Side-chain preferences of a minibinder against an Ecm29 N-terminal domain

The surface covered by the binder is a group of helices, where aromatic and aliphatic side chains lie among lysines and arginines. It belongs to a proteasome component Ecm29 N-terminal domain-containing protein from Pancrustacea. Nothing here has been assayed: all structures and effects on binding are model predictions.

Target sequence: MATATDELTLLERVFYRIGSAETDEQLQSAVSKFLPPVLLKLSSQQDGVRKKVMELLIHINKRIKSRPLIQLPVESLLLQYQDPAASSFVTNFTIIYIKLGYPRLPIARQAELASSLVNSLEGKPQPHQDRLANL

Starting binder, 93 residues: SFSFELDEEAQDILEFIADFIFVLYEEFGGDEEELIKHLKDFLKDAFSMFSDENGMTEEEFISILSDFASEQYGFDFSDILKKVLKLLKKASQ

A model of the two together, with the target as the first chain:
Amino acid sequence: MATATDELTLLERVFYRIGSAETDEQLQSAVSKFLPPVLLKLSSQQDGVRKKVMELLIHINKRIKSRPLIQLPVESLLLQYQDPAASSFVTNFTIIYIKLGYPRLPIARQAELASSLVNSLEGKPQPHQDRLANL
Amino acid sequence: SFSFELDEEAQDILEFIADFIFVLYEEFGGDEEELIKHLKDFLKDAFSMFSDENGMTEEEFISILSDFASEQYGFDFSDILKKVLKLLKKASQ
């Protein structure tokens, strides 16, 4: 099993990869690859890991805002959001990025994902339905 | 308002926290008990992160956050954040 030091080292490598991306393509690739597993680390019980993840998410948010044309991994995030084993921390942070990424999708993709969004709402409390329906 | 020069990291942290509060408010605003539960969990961790950078009390953090988030989103979050602050104080006793 990875120790807290091993996880922190891996998170610092991701921080570097996000910060060193020089093109939209490089940033989009790094975000698509790392954002979903980084969000899962919010459920970590290891000391310092959740705080480091939040710092990394702040870094990622700044990069995403500076590059409005990159696509986010919305389909992967929807699968994570739907996972019944996900902690409330993971679920709540995941919706931030689904909401951020959905409007960036091409219109055809938005329409295709609309039915998946409705299906994910059927098993959730009513407030979640209101939020996802506004997408 | 801050009486010293606020560095970019502190401003980025406040923006992140305010964005998340707004998301929670939109998701759970119709169920105050659930909203407070989720805000308490989040703000406990967010305060830890913010206090390492700025050396504030929980009261100062909540006051600054309430003003920032309410101005940013045009909603008055002060009543709900004061309720969360009371719960955080009870947990520390």
């Amino acid at each position: 099993m990875a120790t807290a030091t091993d996880e922190l080292t891996l998170l610092e490598r991701v921080f570097y990869r996000i910060g060193s991306a020089e093109t939209d393509e490089q940033l989009q690739s790094a975000v698509s690859k790392f954002l979903p597993p980084v969000l899962l680390k919010l459920s970590s019980q290891q000391d310092g890991v959740r705080k480091k993840v939040m710092e990394l998410l702040i870094h990622i948010n700044k990069r995403i805002k500076s590059r409005p044309l990159i696509q986010l991994p919305v389909e992967s995030l929807l699968l994570q959001y739907q996972d019944p084993a996900a902690s409330s921390f993971v679920t709540n942070f995941t919706i931030i990025y689904i909401k951020l990424g959905y409007p960036r999708l091409p219109i055809a993709r938005q329409a295709e994902l609309a039915s998946s969004l409705v299906n994910s709402l059927e098993g959730k409390p009513q407030p979640h339905q209101d939020r996802l329906a506004n997408l | 308002s801050f009486s010293f020069e606020l560095d970019e990291e502190a401003q980025d942290i406040l923006e992140f926290i305010a964005d998340f509060i707004f998301v929670l408010y939109e998701e759970f605003g119709g169920d105050e008990e659930e909203l407070i539960k989720h805000l308490k969990d989040f703000l406990k961790d967010a305060f830890s992160m913010f206090s390492d950078e700025n050396g504030m009390t929980e009261e100062e953090f909540i006051s600054i956050l309430s003003d920032f988030a309410s101005e940013q989103y045009g909603f008055d979050f002060s009543d709900i954040l004061k309720k969360v602050l009371k719960l955080l104080k009870k947990a520390s006793q």

The binder's first helix rests on target Leu57, Ile58, Asn92, Phe93 and Ile96, with salt bridges to Lys62, Lys65, Lys99 and Arg131. Its second helix covers target Arg50, Lys51, Met54 and Phe89. Each variant is compared with the parent sequence, the best design up to that point.

The binder bearing V23D+F28E+K82N is predicted to underperform the parent sequence by a wide margin. No reliable complex is obtained. In the parent, binder Val23 lies against target Ile96 and binder Phe28 against target Pro127 and His128, while binder Lys82 has no lasting contact. Charging two hydrophobic contacts may be costly, but the mutations cannot be judged separately.

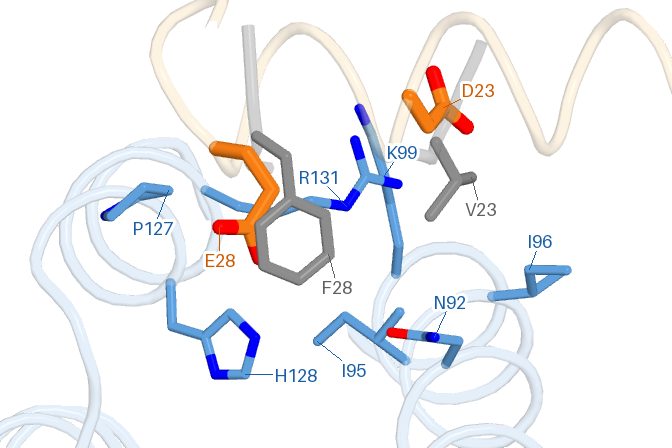
V23D and F28E laid onto the parent's pose near target Ile96, Pro127 and His128, with old side chains gray, new ones orange and target residues blue. Each close-up shows one of several predicted models, with close polar atoms joined by dashes; the discussion ignores those that don't recur across predictions.

With D45I, predicted binding goes up sharply. Binder Asp45 forms a salt bridge with target Arg50 and touches Met54 and Phe89. Isoleucine gives up the bridge but packs against all three and target Lys51. The site probably suits a hydrophobic side chain, since even its basic residues offer long aliphatic stems. This variant becomes the parent sequence.

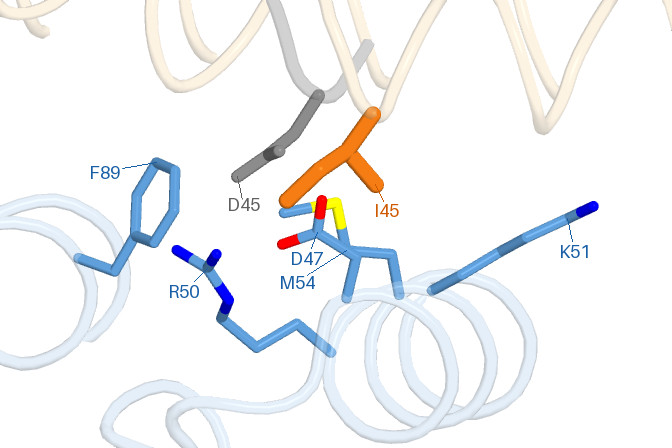
D45I with target Arg50, Lys51, Met54 and Phe89.

Swapped into the parent sequence, E15W+L24Q+E27W+S48W impairs modelled binding. The tryptophans at binder positions 15 and 27 forfeit salt bridges to target Lys65 and Arg131, and that at 48 replaces a hydrogen bond to target Lys51 with packing. Binder Trp27 reaches target Tyr81, Ile95, Leu121 and Lys124, and binder Gln24 hydrogen-bonds to target Asn92, but these gains apparently do not cover the losses.

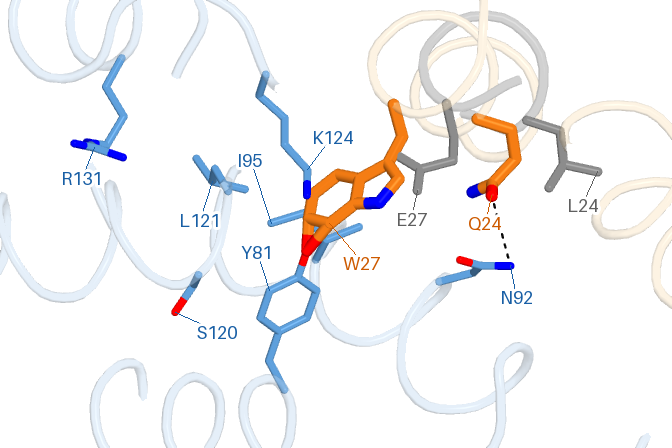
E27W and L24Q with target Tyr81, Asn92, Ile95, Leu121 and Lys124.

The L24Y binder is predicted to fall far short of its parent. Binder Leu24 packs against target Asn92, whereas tyrosine finds no stable partner. Binder Phe16 and Phe20 also lose touch with target Met54 and Phe89, respectively, so the larger ring may disturb how the first helix sits.

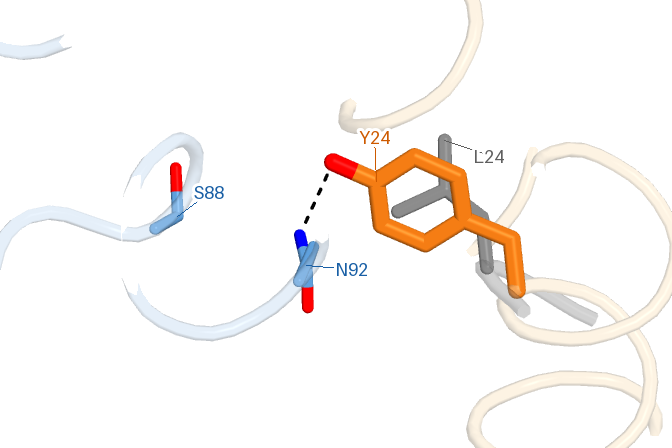
L24Y with target Ser88 and Asn92.

Computed binding drops steeply with K44E. Binder Lys44 forms a salt bridge with target Asp47, and glutamate makes no persistent contact. Although the surface is largely basic, this spot is acidic, and the charge reversal presumably turns attraction into repulsion.

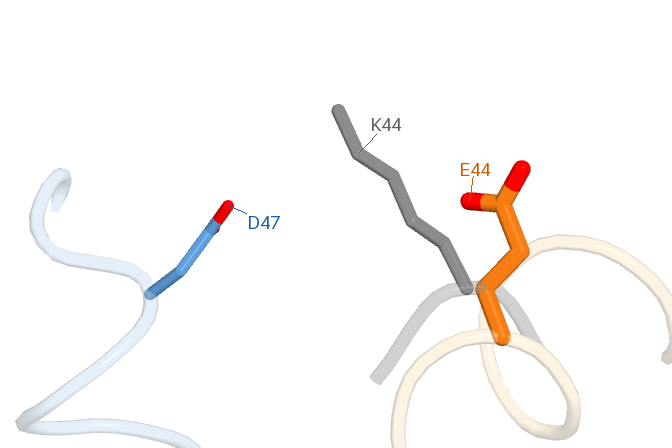
K44E with target Asp47.

Introducing D12E+I13A+F42T+I45G severely impairs predicted binding, and no dependable pose emerges. In the parent, binder Asp12 pairs with target Lys62, and binder Ile13 grazes target Ile58. Binder Phe42 and Ile45 together cover target Met54 and Phe89, so shrinking both is the likeliest cause, though an untested one.

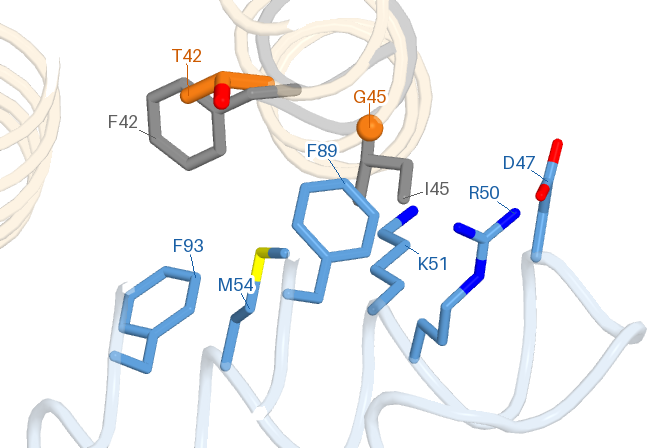
I45G and F42T laid onto the parent's pose near target Arg50, Met54, Phe89 and Phe93.

The binder bearing S3L+F20Y+D41E+M49L outperforms the parent sequence in the prediction. Binder Tyr20 keeps the ring's packing against target Phe89, Asn92 and Phe93 and adds a hydrogen bond to Asn92. Binder Glu41, longer than aspartate, stays on target Phe89 and forms a salt bridge with Arg50. Binder Leu49 keeps methionine's contacts with target Lys51, Met54 and Glu55 but not Ile58, and loop position 3 remains away from the interface. The new polar contacts plausibly share the credit, and all four mutations are carried forward.

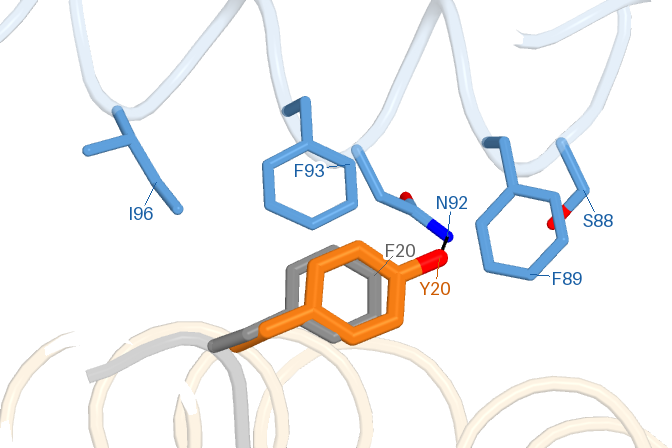
F20Y with target Phe89, Asn92 and Phe93.

With E15D+V23D+L49I, predicted binding stays about where it was. Binder Asp15 preserves the salt bridge to target Lys65, and binder Ile49 packs as leucine does. Binder Asp23 loses valine's contacts with target Asn92 and Ile95, keeps Ile96 and pairs with Lys99. Aspartate can thus be accommodated here, which suggests that V23D alone does not explain the first variant. The parent is retained.

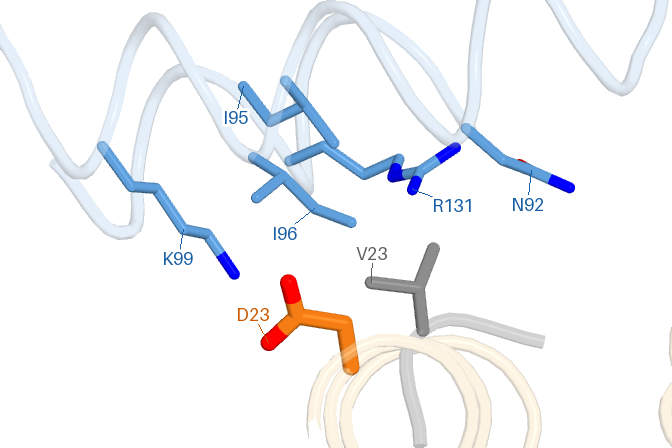
V23D with target Asn92, Ile95, Ile96 and Lys99.

Placed in the parent sequence, S51R does not appreciably alter modelled binding. Neither serine nor arginine at this position on the binder's second helix engages the target consistently, which fits the neutral result. The mutation is not kept.

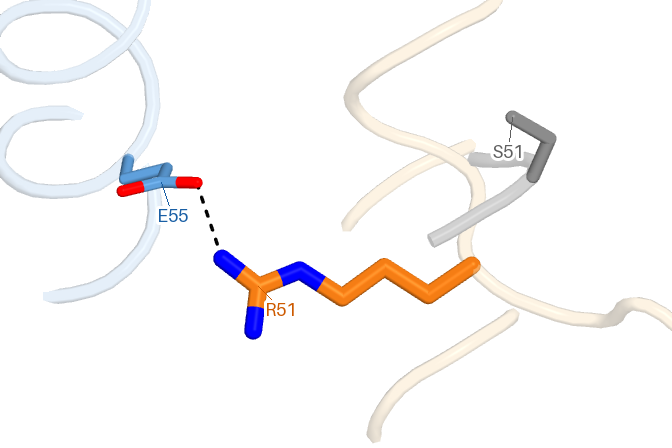
S51R with target Glu55.

The binder carrying E15N+Y20Q+L24P+L49D is predicted to perform far below its parent. It has no trustworthy pose, so any explanation rests on the old contacts. The mutations remove the charge facing target Lys65, the ring lying on target Phe89 and Phe93, and the leucine on target Met54. Proline may also distort the binder's first helix.

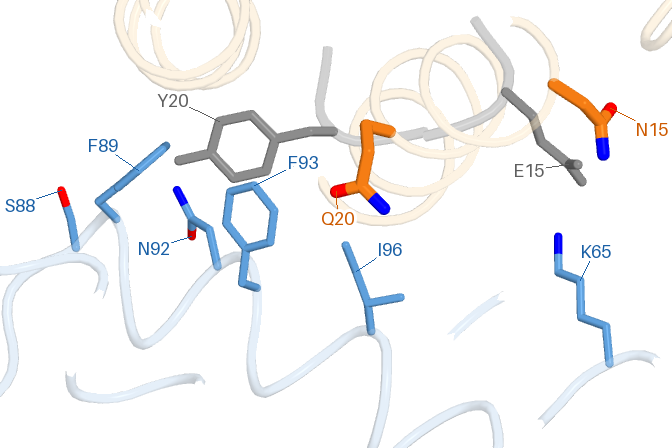
Y20Q and E15N with target Lys65, Phe89, Asn92 and Phe93.

Computed binding holds roughly level with S48E. Binder Ser48 both hydrogen-bonds to and packs against target Lys51. Glutamate keeps only the packing and forms no salt bridge, so a nearby opposite charge is no guarantee of a gain. Serine stays.

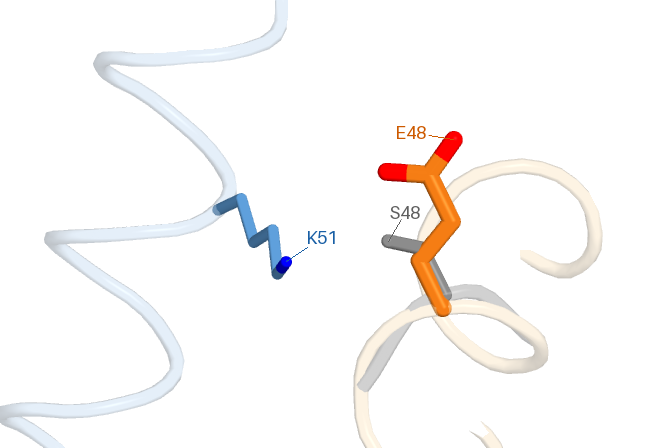
S48E with target Lys51.

Swapped into the parent sequence, E8Y+I13M+F42R greatly weakens predicted binding. Binder Tyr8 loses glutamate's faint contact with target Lys62, while binder Met13 packs against target Ile58. Binder Arg42 keeps target Phe89 but loses phenylalanine's contacts with Met54 and Phe93. It also brings positive charge close to target Arg50, whose salt bridge with binder Glu41 disappears. F42R is therefore the main suspect, although it is not tested alone.

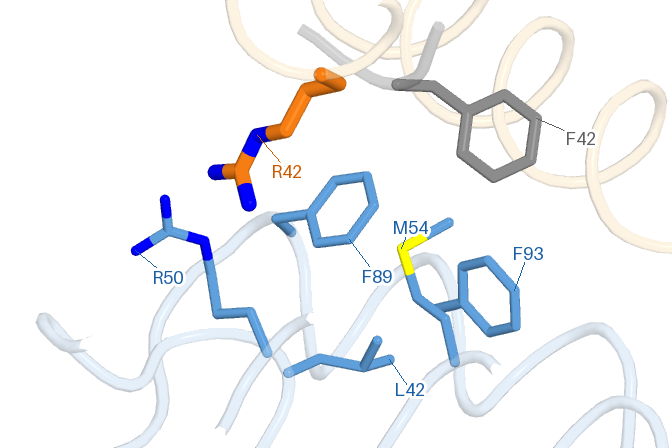
F42R with target Arg50, Met54, Phe89 and Phe93.

The E27F binder is expected to perform much like the parent sequence. Binder Glu27 touches and hydrogen-bonds to target His128, whereas phenylalanine spreads across target Asn92, Ile95, Pro127, His128 and Arg131. The broader packing may only offset the lost hydrogen bond, and the mutation is not adopted.

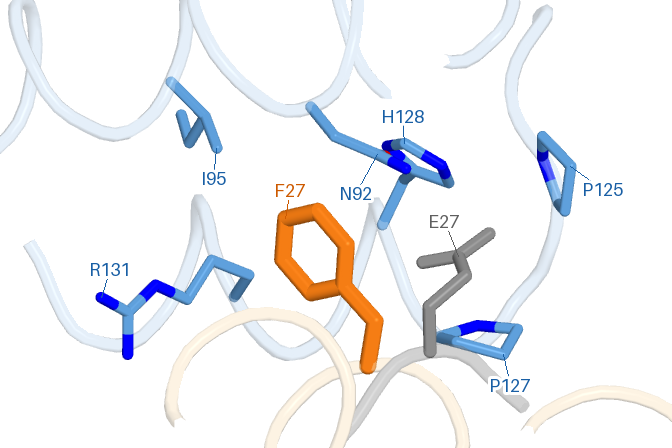
E27F with target Asn92, Ile95, Pro127, His128 and Arg131.

With E15R+D19E+Y20M, modelled binding goes down a long way. Binder Arg15 cannot pair with target Lys65, though binder Glu19, formerly an aspartate brushing target Ile96, takes over the salt bridge. Binder Met20 reaches target Ile96 but lacks tyrosine's contact with Phe89 and its hydrogen bond to Asn92. Since Lys65 still has a partner, the missing ring may matter more.

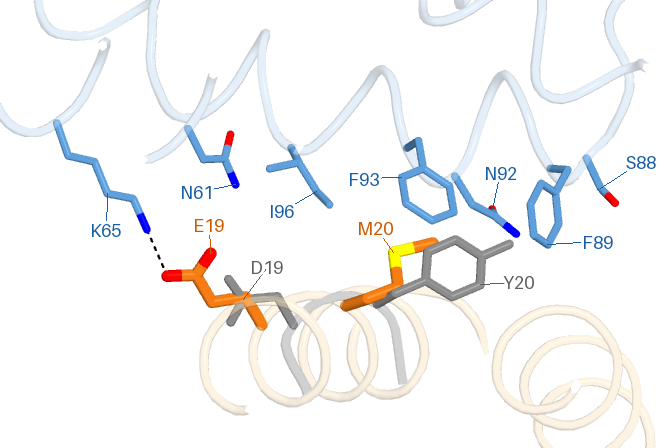
Y20M and D19E with target Lys65, Phe89, Asn92, Phe93 and Ile96.

Introducing E27V+S63A+Y73K boosts predicted binding. Binder Val27 touches target His128 without glutamate's hydrogen bond, and binder Tyr20 gains contact with target Ile96. Positions 63 and 73, on the binder's third helix, make no sustained contact with the target before or after. The contacts do not clearly explain the gain, but this variant becomes the parent sequence.

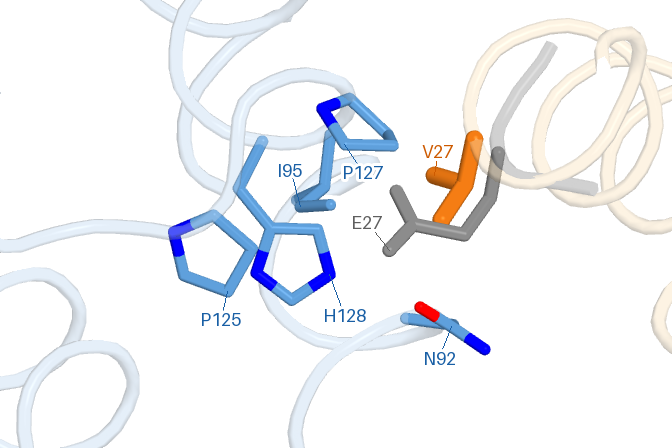
E27V with target Asn92, Ile95, Pro127 and His128.

The binder bearing D12G+I13Y+V23N+I45L is predicted to underperform its parent badly. Binder Gly12 loses the salt bridge to target Lys62. Binder Leu45 keeps target Met54 and Phe89 but not Arg50 or Lys51, and the neighbouring polar contacts of binder Glu41 and Ser48 with those residues vanish. Binder Asn23 gives up target Ile95. New hydrogen bonds, from binder Tyr13 to target Glu55 and from Asn23 to the backbone of target Asn92, apparently fail to compensate.

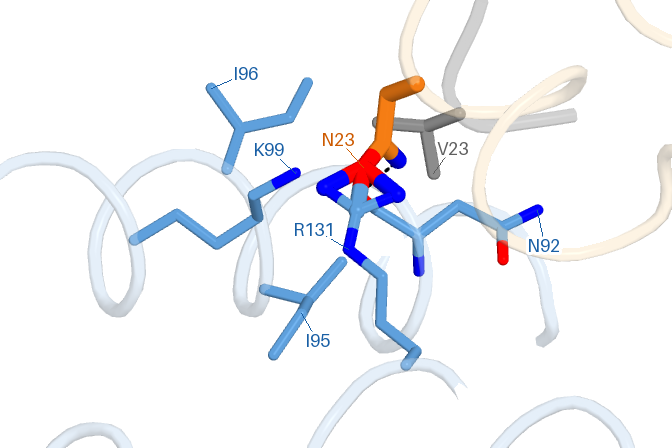
V23N with target Asn92, Ile95 and Ile96.

The best design overall carries S3L+F20Y+E27V+D41E+D45I+M49L+S63A+Y73K. It is predicted to bind far better than the starting binder, and its interface is modelled with confidence.

Final sequence: SFLFELDEEAQDILEFIADYIFVLYEVFGGDEEELIKHLKEFLKIAFSLFSDENGMTEEEFIAILSDFASEQKGFDFSDILKKVLKLLKKASQ

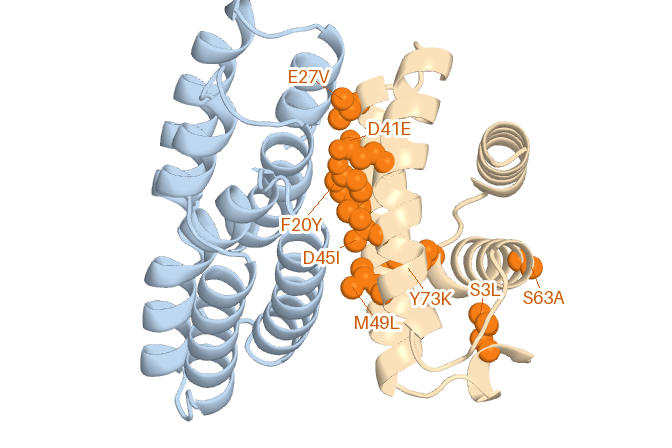
The final complex, with the target pale blue, the binder pale orange and side chains that differ from the start as orange spheres.

For this target, the predictions favor a hydrophobic centre with matched charges around it. The clearest preference is for isoleucine over aspartate at binder position 45, against target Arg50, Lys51, Met54 and Phe89; glycine and leucine appear there only in much poorer combinations. Binder Phe16, Tyr20 and Phe42 supply rings to the patch formed by target Met54, Leu57, Ile58, Phe89 and Phe93, and Tyr20 also hydrogen-bonds to target Asn92. An aliphatic residue suits binder position 49, and valine at 23 covers target Ile95 and Ile96, although aspartate is tolerated in one combination.

Around this centre, the favored design places acids at binder positions 8 and 12 for target Lys62, 15 for Lys65, 26 for Arg131 and 41 for Arg50. Binder positions 27, 48 and 51 each accept a substitution with little predicted effect. The predictions argue most directly against tyrosine at binder position 24 and glutamate in place of lysine at 44, near target Asp47. Less directly, they argue against removing the rings at binder positions 20 and 42 and against placing positive charge beside target Arg50 or Lys65.